# Side-chain swaps in a nanobody against a Lichenibacterium DUF6894 domain-containing protein

Target, the DUF6894 domain-containing protein: MPRYYFDIYDNENLFQDDYGIELESLYAARDQAIALLPDVARDVLPDGDHHTFKAVVKCRERRVRYVVSLTLDGAWVEPPTYAEGEPAPP

Starting nanobody (both chains numbered sequentially): EVQLQASGGGFVQPGGSLRLSCAASGYTSSIFMIGWFRQAPGKEREFVSAISMLRSGRTYYADSVKGRFTISRDNSKNTVYLQMNSLRAEDTATYYCAPGLPVLLDLYAKSIDYWGQGTQVTVSS

All structures and outcomes below are model predictions, and none was tested by experiment.

## L54Q

For L to Q at position 54, the predicted binding verdict was favorable. In CDR2, L54 had touched the target's F15 and V44, and Q54 kept both while also reaching D43. A polar amide may suit this partly acidic border better than leucine, although new contacts elsewhere may have contributed. This variant became the incumbent, the best design so far.

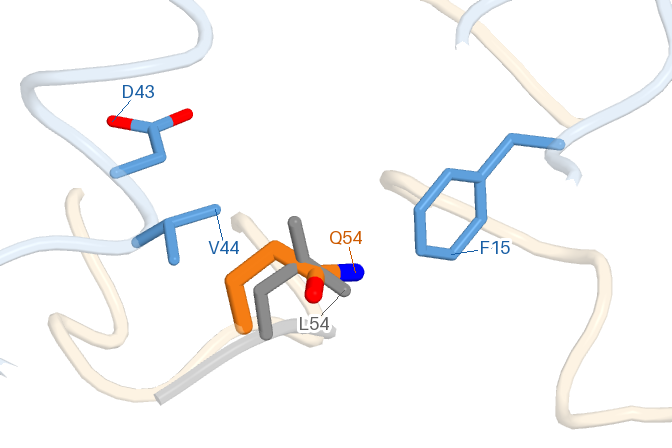
L54Q beside target F15, D43 and V44, with the old side chain gray, the new one orange and target residues blue. Only one of the repeated predictions is pictured each time, with dashes for its possible hydrogen bonds; the text follows the consensus of the predictions, so the two can differ.

## S29Y, L101M, P102F and S111Y

With S to Y at position 29, L to M at 101, P to F at 102 and S to Y at 111, modelled association deteriorated sharply. In CDR3, M101 and F102 both lost the target's helical L36, while Y111 gave up serine's interactions with target R3, I21 and E22. Y29, in CDR1, still only grazed target F15. The larger side chains may have fitted poorly, but none was isolated here.

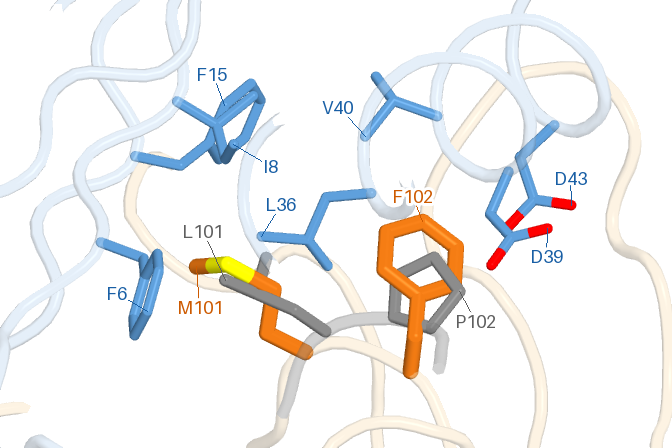
P102F and L101M near target I8, L36, D39, V40 and D43.

## S30I, F32L, Y108F and Y114F

Swapping S to I at position 30, F to L at 32, and Y to F at 108 and 114 lowered predicted affinity. In CDR1, I30 gained target N13 and a backbone hydrogen bond with L14, while L32 traded target D43 and V44 for I8. In CDR3, F108 reached target Y19 as F114 drew away from it. The binder's L101 also lost target I8. These mixed changes identified no single cause.

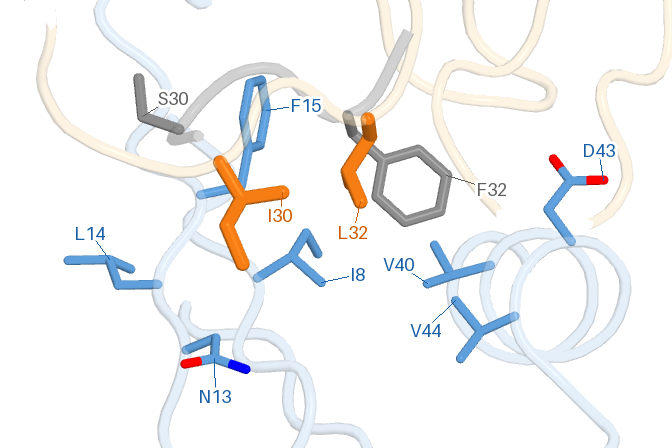
F32L and S30I near target I8, N13, L14, F15 and V40.

## F32P

After F to P at position 32, computed affinity held about level. Phenylalanine had spanned the target's F15, V40, D43 and V44, whereas proline touched only F15. The binder's S30, however, gained contact with target F15 and a hydrogen bond to the L14 backbone, which may have compensated. The incumbent was retained.

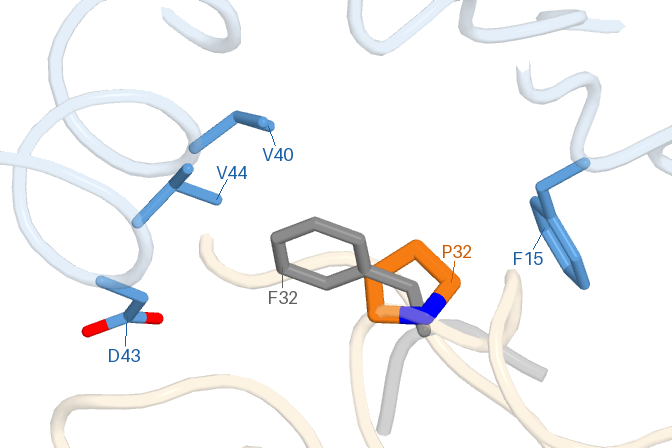
F32P with target F15, V40, D43 and V44.

## L101M, L107G, Y108T and S111K

The variant bearing L to M at position 101, L to G at 107, Y to T at 108 and S to K at 111 was predicted to bind worse than the incumbent. M101 again lost target L36, and positions 107, 108 and 111 all lost target I21. K111 also brought a positive charge near target R3. Reduced hydrophobic burial and charge repulsion were both plausible costs.

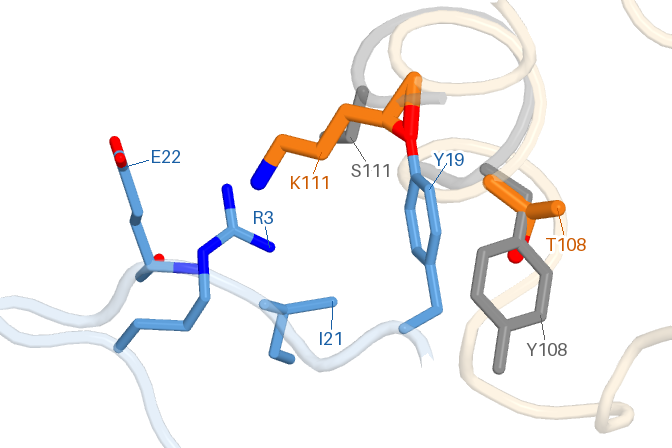
S111K and Y108T near target R3, Y19, I21 and E22, with the old binder superposed on the new pose.

## S56G and Y108D

Once S to G at position 56 and Y to D at 108 were made, the predicted interaction was severely undermined, and no reliable binding geometry emerged. S56 had hydrogen-bonded to the backbone of target D43, and Y108 had rested against target I21. Glycine may have loosened CDR2, or aspartate may have been unwelcome beside a hydrophobic residue in an acidic loop.

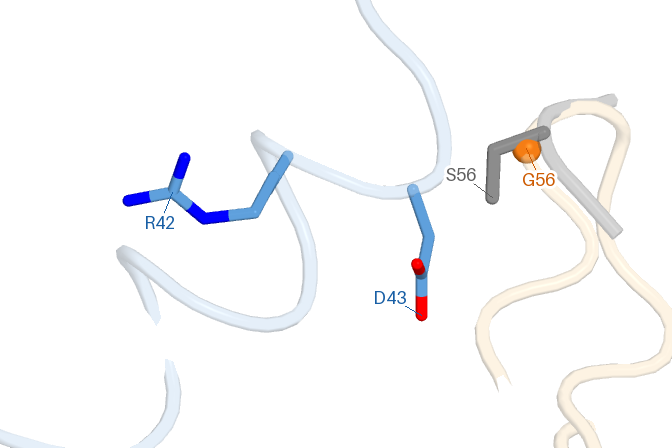
S56G beside target R42 and D43.

## S56T and S111R

For S to T at position 56 with S to R at 111, the computed verdict was unfavorable. T56 preserved serine's interactions with target D43. R111 lay along target Y19, G20 and I21 and bonded to the G20 backbone, but the hydrogen bonds to R3 and E22 disappeared, as did the contact between binder I112 and target Y19. The long arginine was the likelier cause, though it was not tested alone.

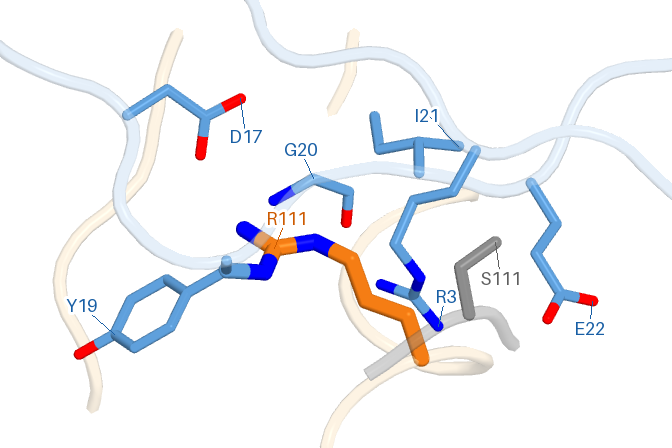
S111R near target R3, Y19, G20, I21 and E22.

## I112S

With I to S at position 112, modelled association seemed to hold. Serine gave up isoleucine's contact with target Y19, but the binder's A98 and W115 moved against that ring, suggesting that other residues could cover it. The incumbent stayed.

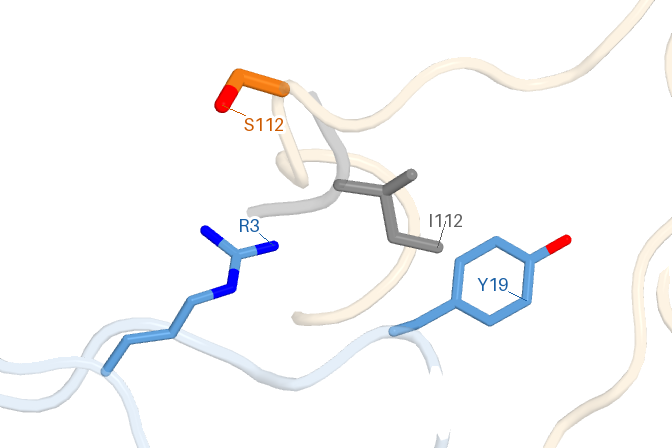
I112S with target R3 and Y19.

## D106E and S111T

Swapping D to E at position 106 and S to T at 111 left predicted affinity essentially unchanged. Neither acid at 106 engaged the target steadily. T111 kept target I21 and hydrogen-bonded to the G20 backbone in place of R3 and E22, apparently an even exchange for another small polar residue. Neither swap was kept.

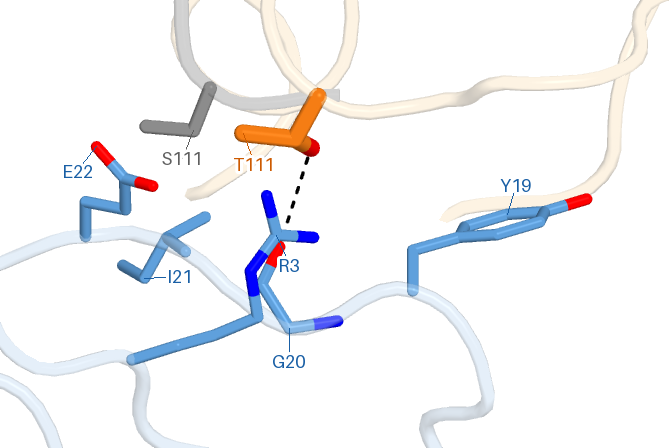
S111T near target R3, Y19, G20, I21 and E22.

## F32P, S56T, S111N and I112S

As a result of F to P at position 32, S to T at 56, S to N at 111 and I to S at 112, predicted affinity increased. N111 hydrogen-bonded to target R3 and to the backbones of Y19 and G20, a good use of an amide against a loop. T56 bonded to target D43, P32 again touched only F15 as binder S30 moved in, and S112 left target Y19 and just brushed R3. The swaps at 32 and 112 had each been neutral alone, so the gain may have come from N111, T56 or the combination. All four entered the incumbent.

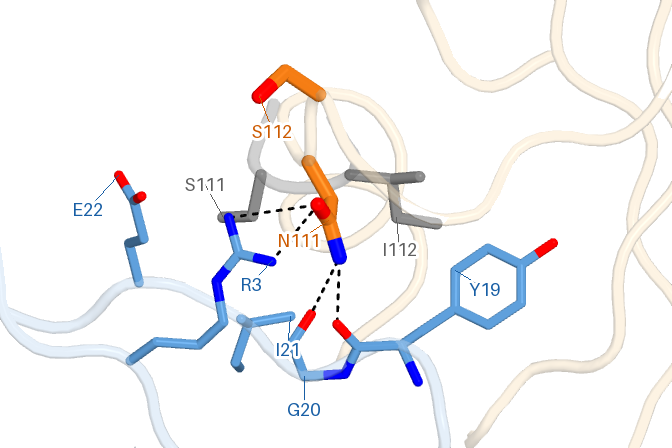
S111N and I112S near target R3, Y19, G20, I21 and E22.

## G100A

The variant bearing G to A at position 100 was expected to bind about as well as the incumbent. Neither residue made lasting contact with the target, and CDR3 apparently had room for the methyl group. Glycine was retained.

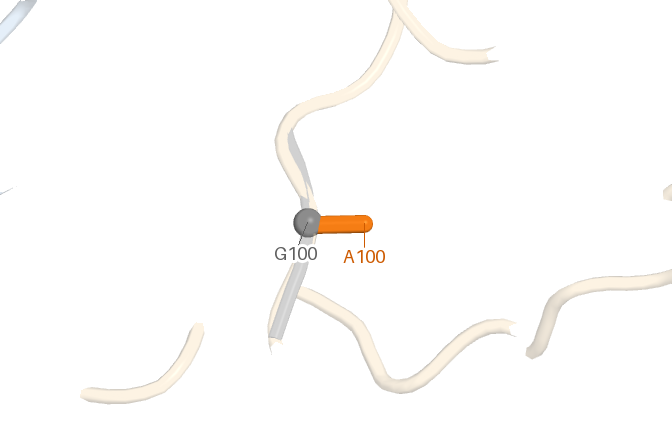
G100A, with no target residue close enough to be drawn.

## S29G and D113L

Once S to G at position 29 and D to L at 113 were made, the modelled interaction was strengthened. Position 29 stayed clear of the target. In CDR3, D113 had formed a salt bridge with target R3, whereas L113 lay against both R3 and Y19. Nonpolar burial may have been worth more than the ion pair, although an indirect effect of glycine could not be excluded. Both swaps were carried forward.

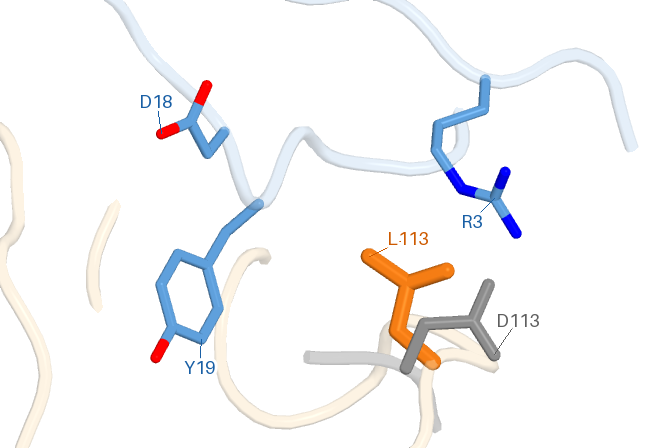
D113L with target R3, D18 and Y19.

## R55F, L104W, L107S and Y108I

For R to F at position 55, L to W at 104, L to S at 107 and Y to I at 108, the predicted verdict was strongly unfavorable, and the binder could not be placed with confidence. R55 had bonded to the target backbone at D43 and L45. L104 had nestled among target F6, I21 and Q32, L107 had covered I21, and Y108 had touched I21 and hydrogen-bonded to D17. Crowding by tryptophan and loss of the tyrosine hydroxyl were among several possible causes.

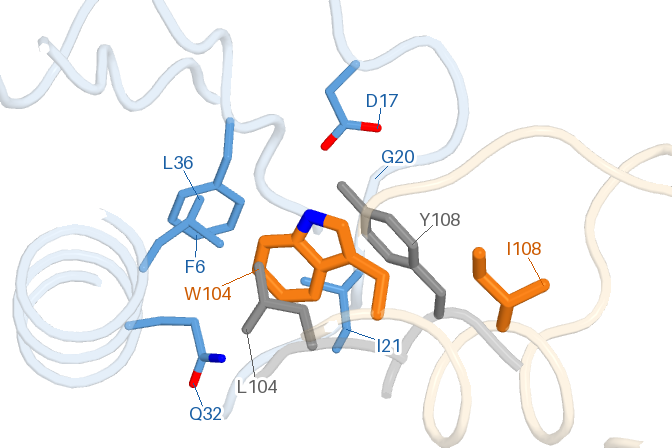
L104W and Y108I near target F6, D17, I21, Q32 and L36.

## P32F and M33A

With P to F at position 32 and M to A at 33, computed association deteriorated greatly. F32 regained target V40, D43 and V44, but binder S30 and I31 lost target F15, and S30 lost its bond to L14. Neither residue at 33 engaged the target. Because F32 and P32 had earlier performed alike, methionine may have supported the binder's loops from within, though this pair could not establish that.

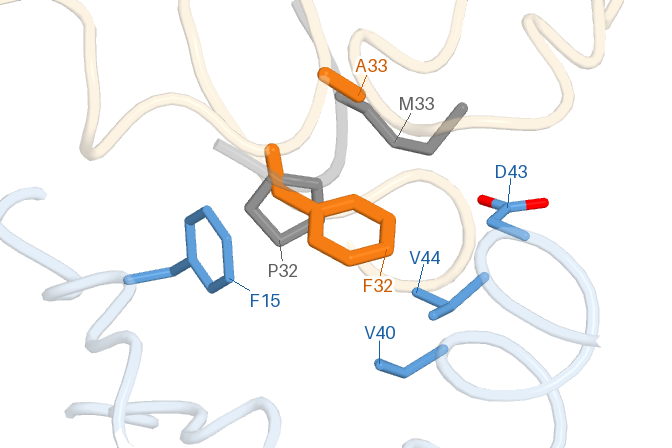
P32F and M33A with target F15, V40, D43 and V44.

## S30D and S52E

Swapping S to D at position 30 and S to E at 52 sharply lowered predicted affinity and left no dependable model of the complex. S30 had bonded to the target's L14 backbone and touched F15, while S52, in CDR2, had hydrogen-bonded to target D43. Glutamate there would probably repel D43, and aspartate might sit poorly beside F15.

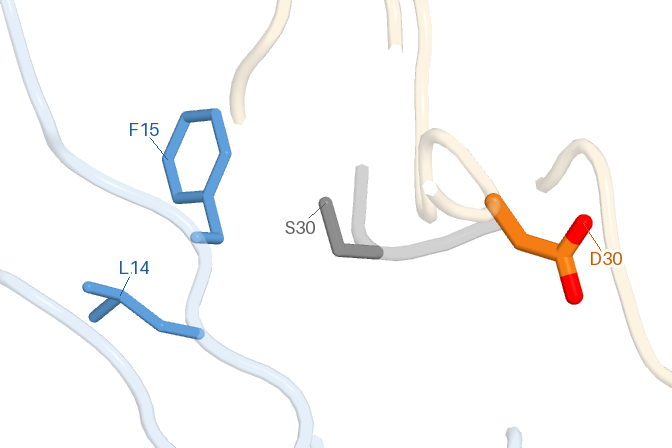
S30D near target L14 and F15, with the variant superposed on the earlier design's pose.

## P99L and S112N

As a result of P to L at position 99 and S to N at 112, computed affinity fell steeply, and the binding mode became uncertain. P99 had contacted target F15 and Y19, and in this incumbent S112 had hydrogen-bonded to target R3 and E22. Losing proline's rigidity may have reshaped CDR3, or asparagine may have outgrown serine's site.

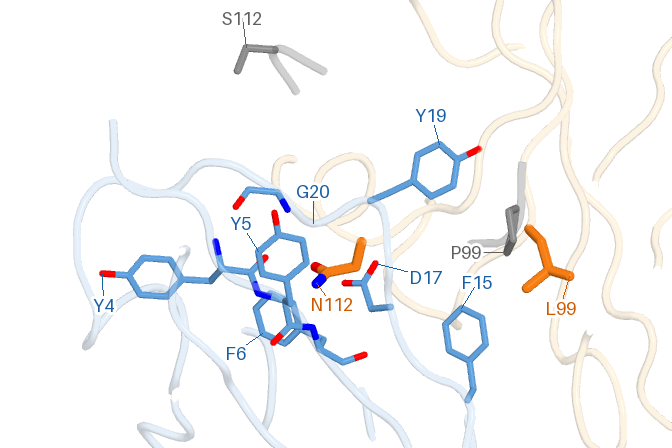
S112N and P99L near target F15, D17, Y19, G20 and I21, with the variant superposed on the earlier design's pose.

## N111Y

The variant bearing N to Y at position 111 was predicted to bind far worse than the incumbent. Tyrosine touched target M1 and E22 but abandoned the backbone hydrogen bonds to Y19 and G20. Binder S112 also lost its bonds to target R3 and E22, and L113 left target Y19. One bulky ring thus appeared to disrupt its neighbors too, consistent with the earlier variant carrying Y111.

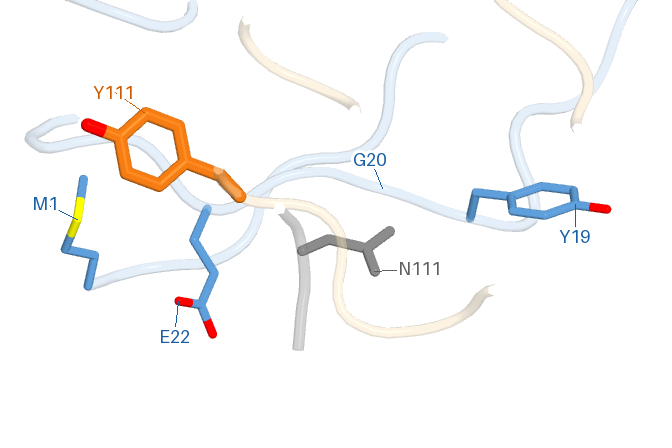
N111Y with target M1, Y19, G20 and E22.

## Final design and target preferences

The best design combined S29G, F32P, L54Q, S56T, S111N, I112S and D113L. It was predicted to bind far better than the starting nanobody, through a confidently modelled interface.

Final nanobody: EVQLQASGGGFVQPGGSLRLSCAASGYTGSIPMIGWFRQAPGKEREFVSAISMQRTGRTYYADSVKGRFTISRDNSKNTVYLQMNSLRAEDTATYYCAPGLPVLLDLYAKNSLYWGQGTQVTVSS

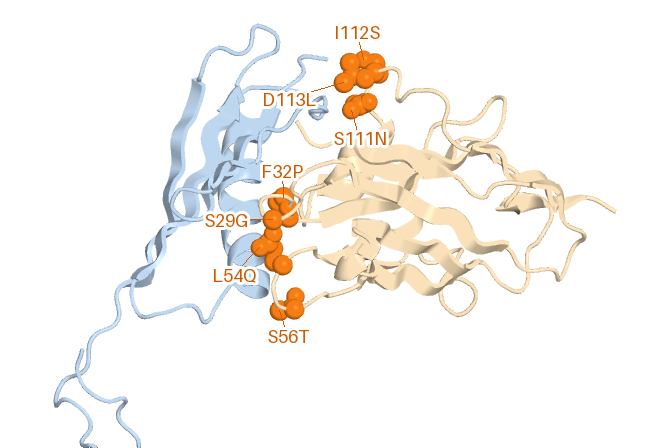
The final complex, with the target pale blue, the binder pale orange and side chains that differ from the start as orange spheres.

The predictions favored a largely hydrophobic CDR3 over the target's F6, I8, F15, I21, L36 and V40, supplied by binder P99, L101, P102, L104, L107 and Y108. Every variant altering these fared worse, although always with several swaps at once. Target F15 was also covered by binder S30, I31 and P32, and target Y19 by A98, P99, L113 and W115.

Around this core, the predictions favored neutral hydrogen-bonding side chains: binder S52, Q54 and T56 around target D43, N111 against the target's Y19 and G20 backbone, and S112 at target R3 and E22. The clearest thing to avoid was tyrosine at binder position 111. Combined swaps also argued against long basic residues there, acids at 30, 52 or 108, and trimming M33, even though it made no steady contact with the target.